The target is a bacterial transcription regulator PadR N-terminal domain-containing protein.

Target sequence: MATAVPALSYTGLFVLQALERGHRFGFDIMDVTGLPSGTIYPALRRLEALALVRSDWEPNHRAREEGRPRRRYYELTPAGRRRLGEAEVRYRALGRLFARRSSS

Starting antibody Fv, numbered sequentially along each chain: VH: QVQLVQSGAEVKKPGSSVKVSCKASGYTFTNYFINWVRQAPGQGLEWMGRVYLGDGRTDYAEKFKKRVTITADKSTSTAYMELSSLRSEDTAVYYCARYQLLPIPRNYWGQGTLVTVSS VL: EIVLTQSPDFQSVTPKEKVTITCSANSALSEVYWYQQKPDQSPKLWVHGASRLASGVPSRFSGSGSGTDFTLTINSLEAEDAATYYCHHIQQHPRTFGGGTKVEIK

All structures and binding outcomes here were predicted, not measured.

## Variant 1

VH Phe33→Ser/Arg50→Tyr/Tyr52→Asp/Leu101→Asn replaced three residues around target Phe27, plus a leucine against target Val32. Arg50 also formed salt bridges with target Asp28 and Asp31. The predicted effect on binding was strongly negative. No reliable pose emerged, plausibly because hydrophobic contact and charge pairing were lost together.

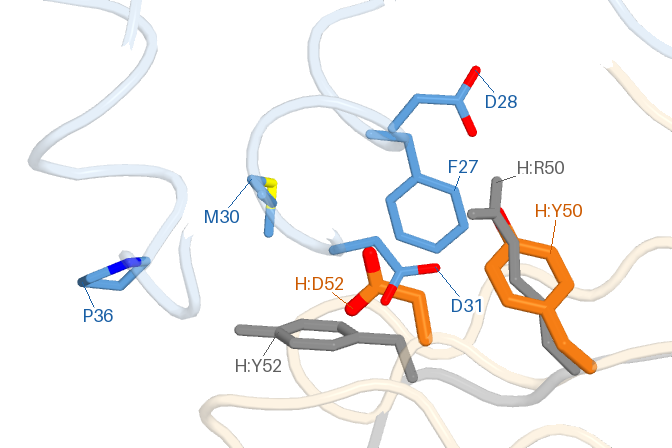
VH Tyr52→Asp/Arg50→Tyr overlaid on the parent's pose near target Phe27, Asp28 and Asp31, with old side chains gray, new ones orange and target residues blue. Dashes in these pictures mark polar contacts in a single prediction; only those that persist from model to model count as bonds in the text.

## Variant 2

VH Phe33→Tyr/Arg57→Tyr and VL Glu31→Leu/Arg95→Ser changed two neighbors of target Phe27 and the salt-bridge partners of target Arg21 and Asp31. The predicted result was a large loss relative to the parent. The model could not settle on a pose, perhaps for lack of those bridges.

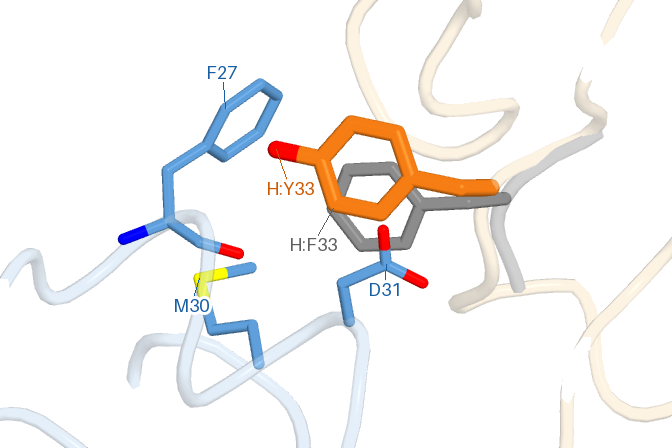
VH Phe33→Tyr overlaid on the parent's pose beside target Phe27, Met30 and Asp31.

## Variant 3

VL Ser30→Lys lengthened a CDR-L1 residue lying against target Arg21. Binding was computed to be tighter, and this became the parent. Lysine kept that contact but approached the like charge of target Arg81, so the contacts don't explain the gain.

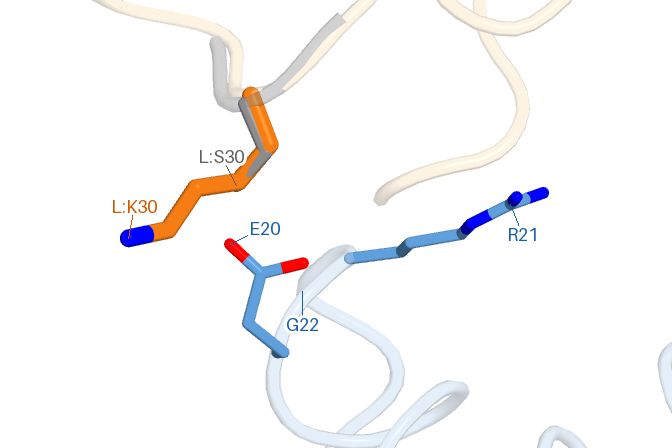
VL Ser30→Lys beside target Glu20, Arg21 and Gly22.

## Variant 4

VL Gln92→Asp altered a CDR-L3 position with no consistent target contact. With it included, the binder was predicted to track the parent closely. Aspartate found no partner either and was not kept.

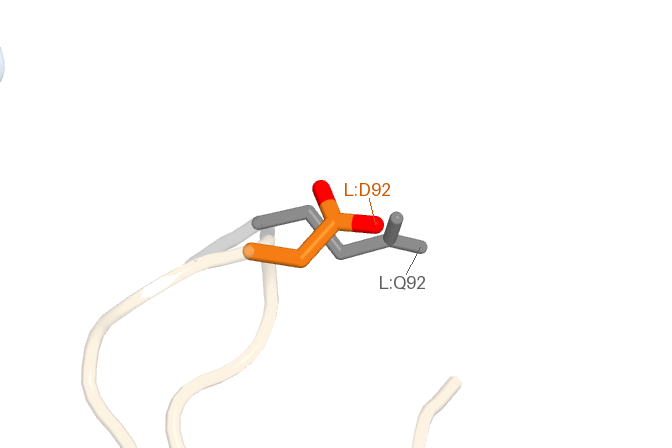
VL Gln92→Asp, with no target residue close enough to draw.

## Variant 5

VH Tyr52→Glu/Arg57→Lys/Pro103→Met and VL Arg95→Ser replaced residues touching target Phe27, Met30, Phe14 and Asp31. The modelled hold on the target loosened sharply, with no dependable pose. A carboxylate probably suits the hydrophobic Phe27/Met30 patch poorly, though any of the substitutions could have contributed.

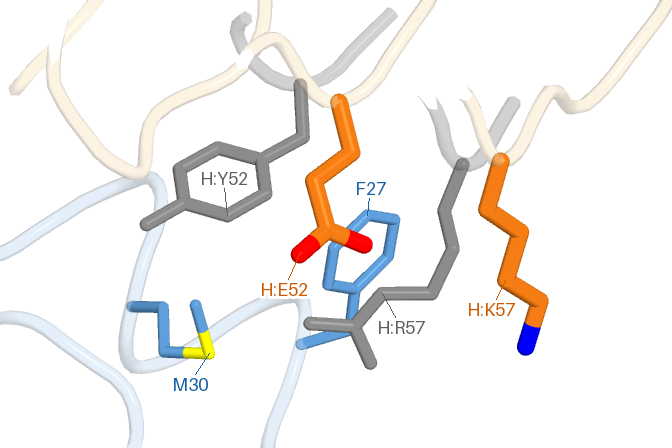
VH Tyr52→Glu/Arg57→Lys overlaid on the parent's pose near target Phe27 and Met30.

## Variant 6

VH Asn31→Val/Phe33→Leu/Tyr52→Asp/Pro103→Ile changed contacts with target Pro36, Phe27, Met30, Asp31 and Phe14. With these in place, predicted binding fell far below the parent's. The pose was uncertain, and an acid replacing Tyr52 was again a suspect.

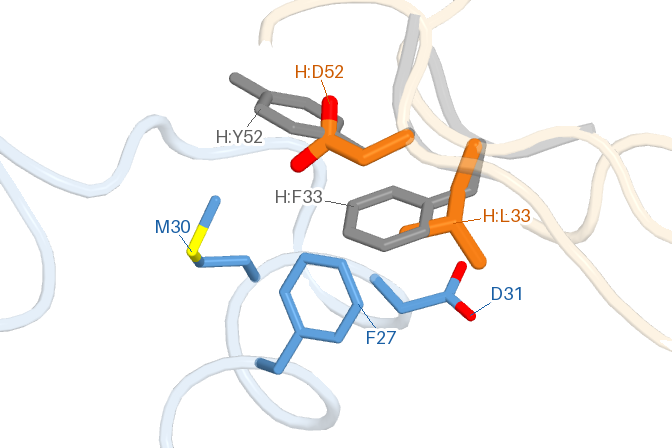
VH Phe33→Leu/Tyr52→Asp overlaid on the parent's pose beside target Phe27, Met30 and Asp31.

## Variant 7

VH Phe33→Val shrank a CDR-H1 side chain resting on target Phe27, Met30 and Asp31. The predicted effect was positive, making this the new parent. Valine kept those contacts, while VH Asn35 gained a hydrogen bond to target Asp31 and VH Tyr52 reached target Pro36. The smaller residue may have let its neighbors settle closer, although VH Arg50 also neared the like-charged target Arg71.

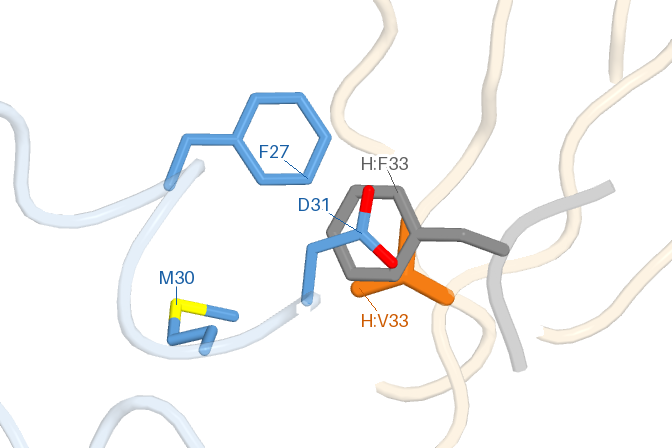
VH Phe33→Val with target Phe27, Met30 and Asp31.

## Variant 8

The substitutions were VH Tyr52→Arg/Leu101→Tyr/Leu102→Pro and VL Arg52→Tyr. Tyr52 covered target Phe27, Met30, Pro36 and Ser37, both leucines made backbone hydrogen bonds with target Val32, and VL Arg52 had no regular partner. The prediction was a heavy loss against the parent.

The pose shifted. VH Arg52 and Tyr101 hydrogen-bonded to target Tyr41 and Arg21, respectively, but the Val32 pairing vanished. Proline has no backbone NH and restricts loop shape, which may have disrupted that pairing.

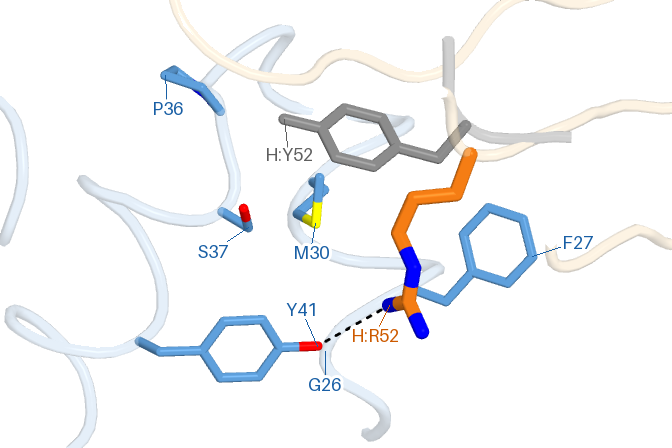
VH Tyr52→Arg among target Phe27, Met30, Pro36, Ser37 and Tyr41.

## Variant 9

VH Asn31→Val/Asp59→Glu and VL Gly49→Met/Ile90→Asp altered residues touching target Pro36, Phe27, Arg21 (only faintly) and His23, respectively. Computed binding was much weaker, without a trustworthy pose. Burying a charge at VL 90 or crowding the glycine's site could each have been responsible.

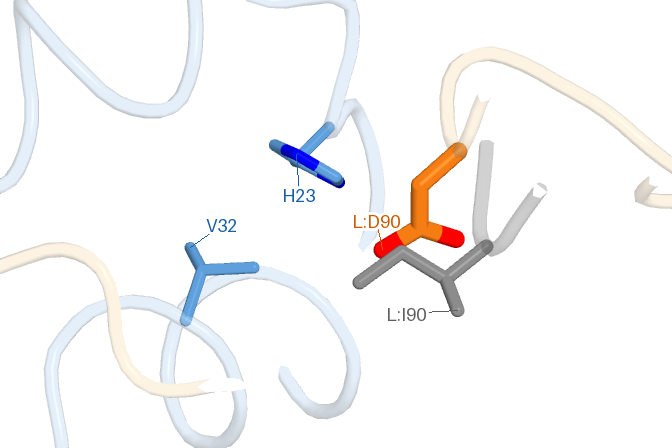
VL Ile90→Asp near target His23 and Val32.

## Variant 10

VH Arg50→Glu reversed the charge of the CDR-H2 residue that lay against target Phe27 and paired with target Asp28 and Asp31. Carrying it, the binder was expected to underperform the parent badly. No convincing pose remained, consistent with lost salt bridges and repulsion from the aspartates.

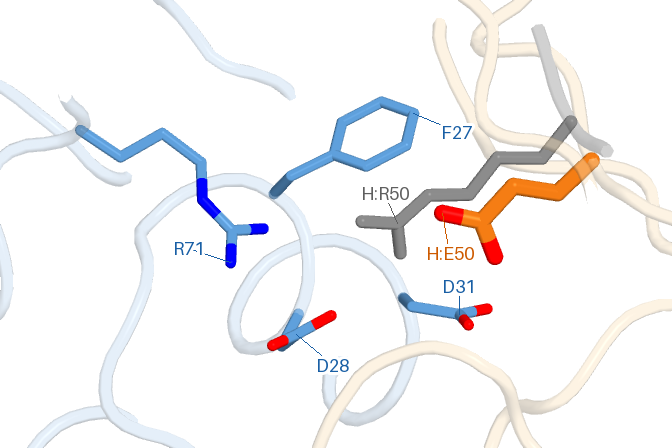
VH Arg50→Glu with target Phe27, Asp28, Asp31 and Arg71.

## Variant 11

VH Arg50→Ile put an uncharged, hydrophobic residue at the same site. The predicted hold loosened greatly. Isoleucine made no lasting contact, the pose moved, and VH Asn35 lost its bond to target Asp31. Repulsion alone therefore seemed insufficient to explain the glutamate result: the site apparently needed arginine's reach and positive charge.

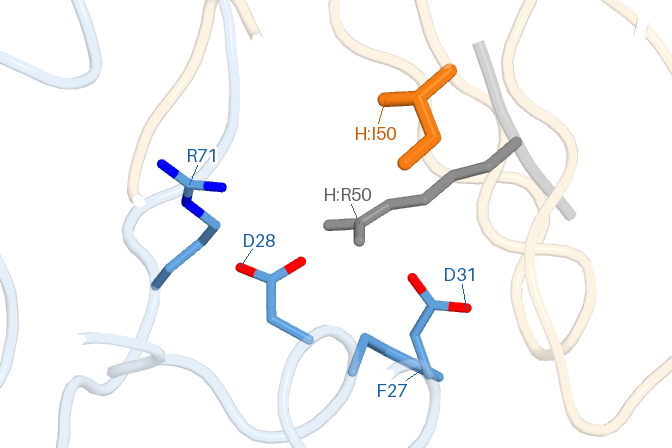
VH Arg50→Ile with target Phe27, Asp28, Asp31 and Arg71.

## Variant 12

Here VH Arg98→Lys/Tyr99→Leu accompanied VL Gln91→Pro/Gln92→Asp. Tyr99 grazed target Asp31 and Val32, Gln91 touched target Gly22, and the other two had no stable contact. In the model, this variant appeared to outbind the parent, and all four substitutions were carried forward.

Pro91 touched target Gly22 and His23, and Asp92 formed a salt bridge with target Arg24, while the new VH residues made only slight contact. VL Lys30 and His48 gained hydrogen bonds to the target's Glu20 backbone and Arg21, though VH Leu102 lost some contact. Since Asp92 alone had been neutral in an earlier parent, proline may have positioned it, but no substitution could be credited individually.

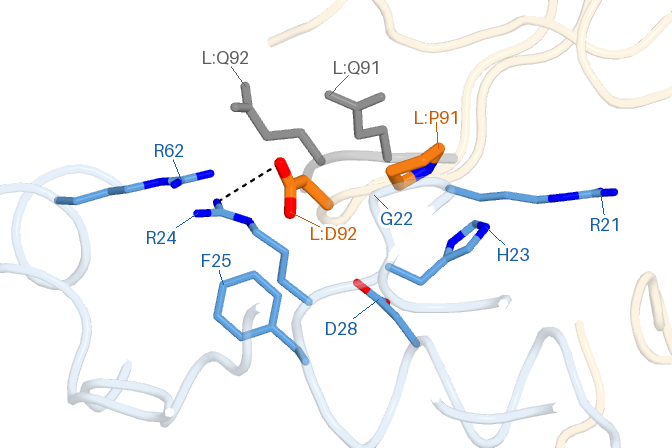
VL Gln91→Pro/Gln92→Asp beside target Gly22, His23 and Arg24.

## Variant 13

VH Asp59→Val/Leu102→Thr and VL Ile90→Leu/Arg95→Lys changed, in order, contacts with target Phe27, Gln17/Ala18/Val32, His23/Val32 and Asp31. The predicted effect was severely negative, and the binder could not be placed reliably. Even the conservative VL substitutions changed shape or reach, but the cause remained unresolved.

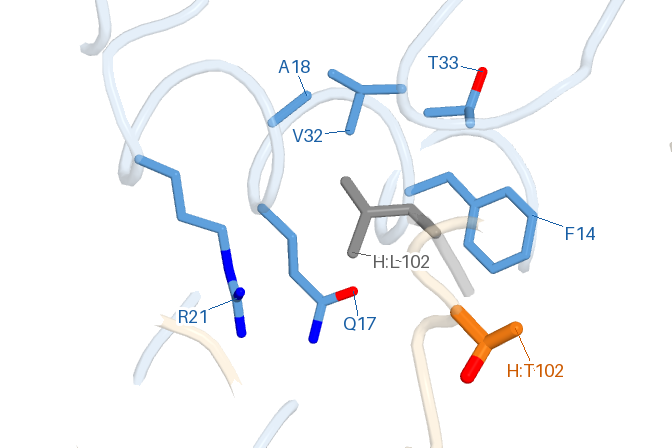
VH Leu102→Thr near target Gln17, Ala18, Val32 and Thr33.

## Variant 14

VH Arg50→Ser/Tyr52→Arg and VL Ile90→Val/Pro91→Ala replaced the partner of target Asp28 and Asp31, the ring over target Phe27 and Met30, and two residues against target His23. The computed outcome was a large loss relative to the parent.

Ser50 only brushed Phe27, and VH Arg52 no longer reached target Pro36 or Ser37. A new salt bridge from VH Asp59 to target Arg71 apparently could not compensate. Losing Arg50 was a likely contributor, given its single substitutions.

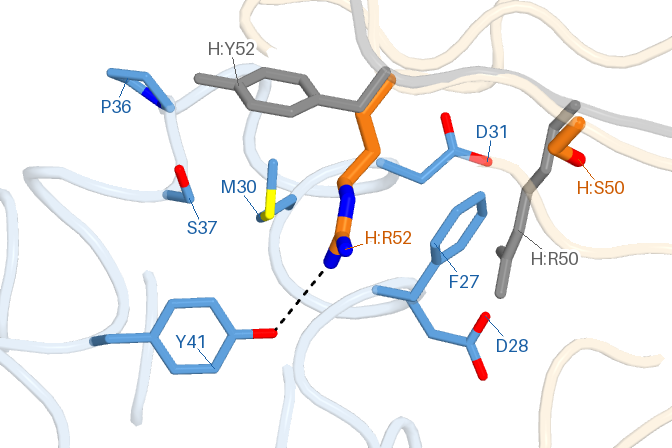
VH Arg50→Ser/Tyr52→Arg near target Phe27, Asp28, Met30 and Asp31.

## Variant 15

VH Tyr52→Trp enlarged the ring that contacted target Phe27, Met30, Pro36 and Ser37 and hydrogen-bonded to the Ser37 backbone. Computed binding was weaker. Tryptophan kept the packing but lost the hydrogen bond, suggesting that tyrosine's hydroxyl mattered. VL His48 also lost its bond to target Arg21.

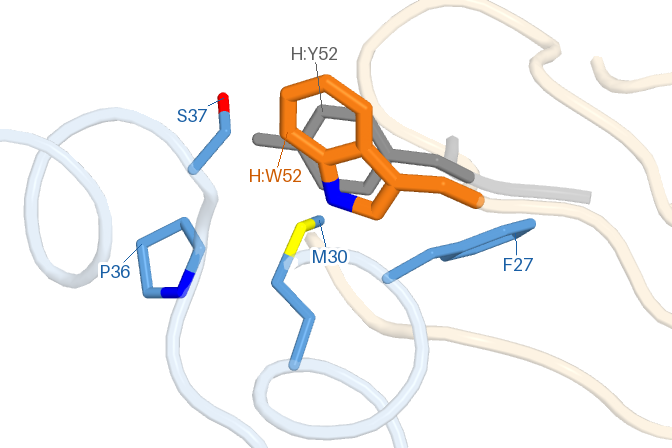
VH Tyr52→Trp with target Phe27, Met30, Pro36 and Ser37.

## Variant 16

VH Arg57→Phe replaced a residue that touched target Phe27 and hydrogen-bonded to target Tyr41. With it included, predicted binding stayed about level, and the parent was retained. Phenylalanine kept only the Phe27 contact, so the hydrogen bond was either dispensable or offset by ring packing.

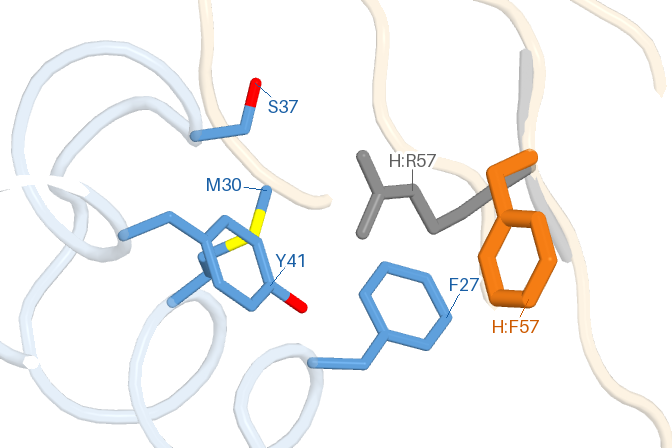
VH Arg57→Phe near target Phe27 and Tyr41.

## Variant 17

VH Asn31→Ser shortened a residue that just grazed target Pro36. The modelled hold was essentially unchanged, and serine was not adopted. It made the same slight contact, as would suit a peripheral position.

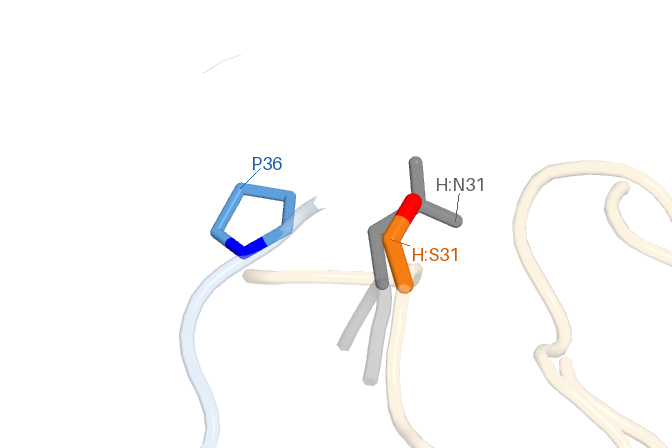
VH Asn31→Ser beside target Pro36.

## Variant 18

VL Arg95→Leu replaced the CDR-L3 salt-bridge partner of target Asp31. With leucine in place, the binder was predicted to underperform the parent. Leucine made no regular target contact, and the bond from VL His48 to target Arg21 also disappeared. The missing salt bridge was the likeliest cause.

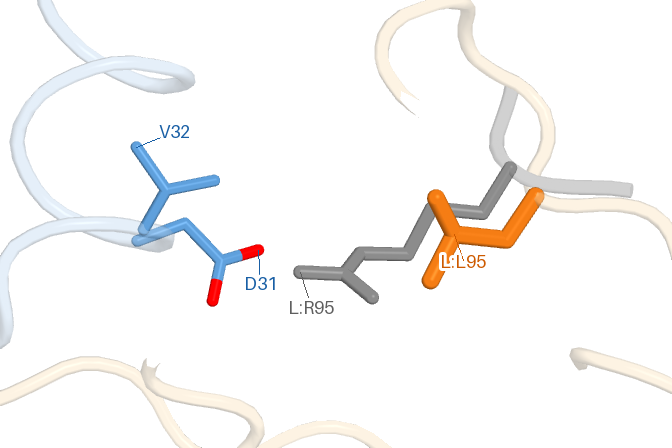
VL Arg95→Leu near target Asp31 and Val32.

## What the predictions favor

The best design was variant 12, combining VH Phe33→Val/Arg98→Lys/Tyr99→Leu with VL Ser30→Lys/Gln91→Pro/Gln92→Asp. Its predicted binding was far better than the starting design's, with a confidently modelled interface.

Final sequence: VH: QVQLVQSGAEVKKPGSSVKVSCKASGYTFTNYVINWVRQAPGQGLEWMGRVYLGDGRTDYAEKFKKRVTITADKSTSTAYMELSSLRSEDTAVYYCAKLQLLPIPRNYWGQGTLVTVSS VL: EIVLTQSPDFQSVTPKEKVTITCSANSALKEVYWYQQKPDQSPKLWVHGASRLASGVPSRFSGSGSGTDFTLTINSLEAEDAATYYCHHIPDHPRTFGGGTKVEIK

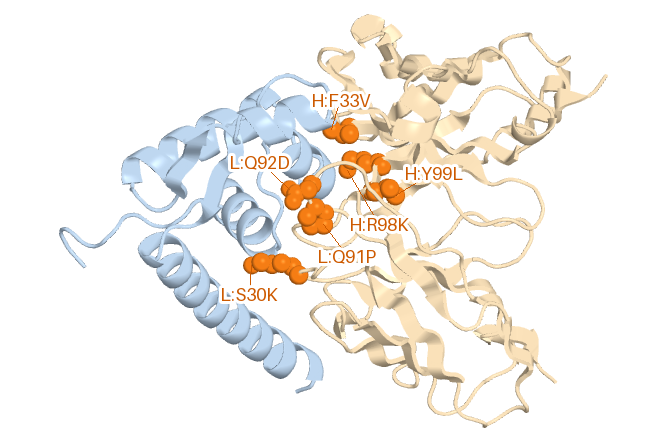
The final complex, with the target pale blue, the binder pale orange and side chains that differ from the start as orange spheres.

The predictions favored arginines at VH 50 and VL 95 facing the target's acidic Asp28/Asp31 patch, supported by VH Asn35. Around target Phe27 and Met30, they favored a compact valine at VH 33 and a tyrosine at VH 52 whose hydroxyl could reach the Ser37 backbone. VH 57 tolerated phenylalanine, and VH 31 serine.

The best design also kept VH Leu101 and Leu102 paired with the backbone of target Val32, and VH Pro103 against target Phe14. Along target Glu20 to Arg24, lysine was preferred to serine at VL 30, while VL Pro91 and Asp92 were supported only as part of a group.

The clearest things to avoid were removing the charge at VH 50 or VL 95 and enlarging VH 52 to tryptophan. Charged residues at VH 52, proline at VH 102 and aspartate at VL 90 also looked unfavorable, though each was tested only alongside other substitutions.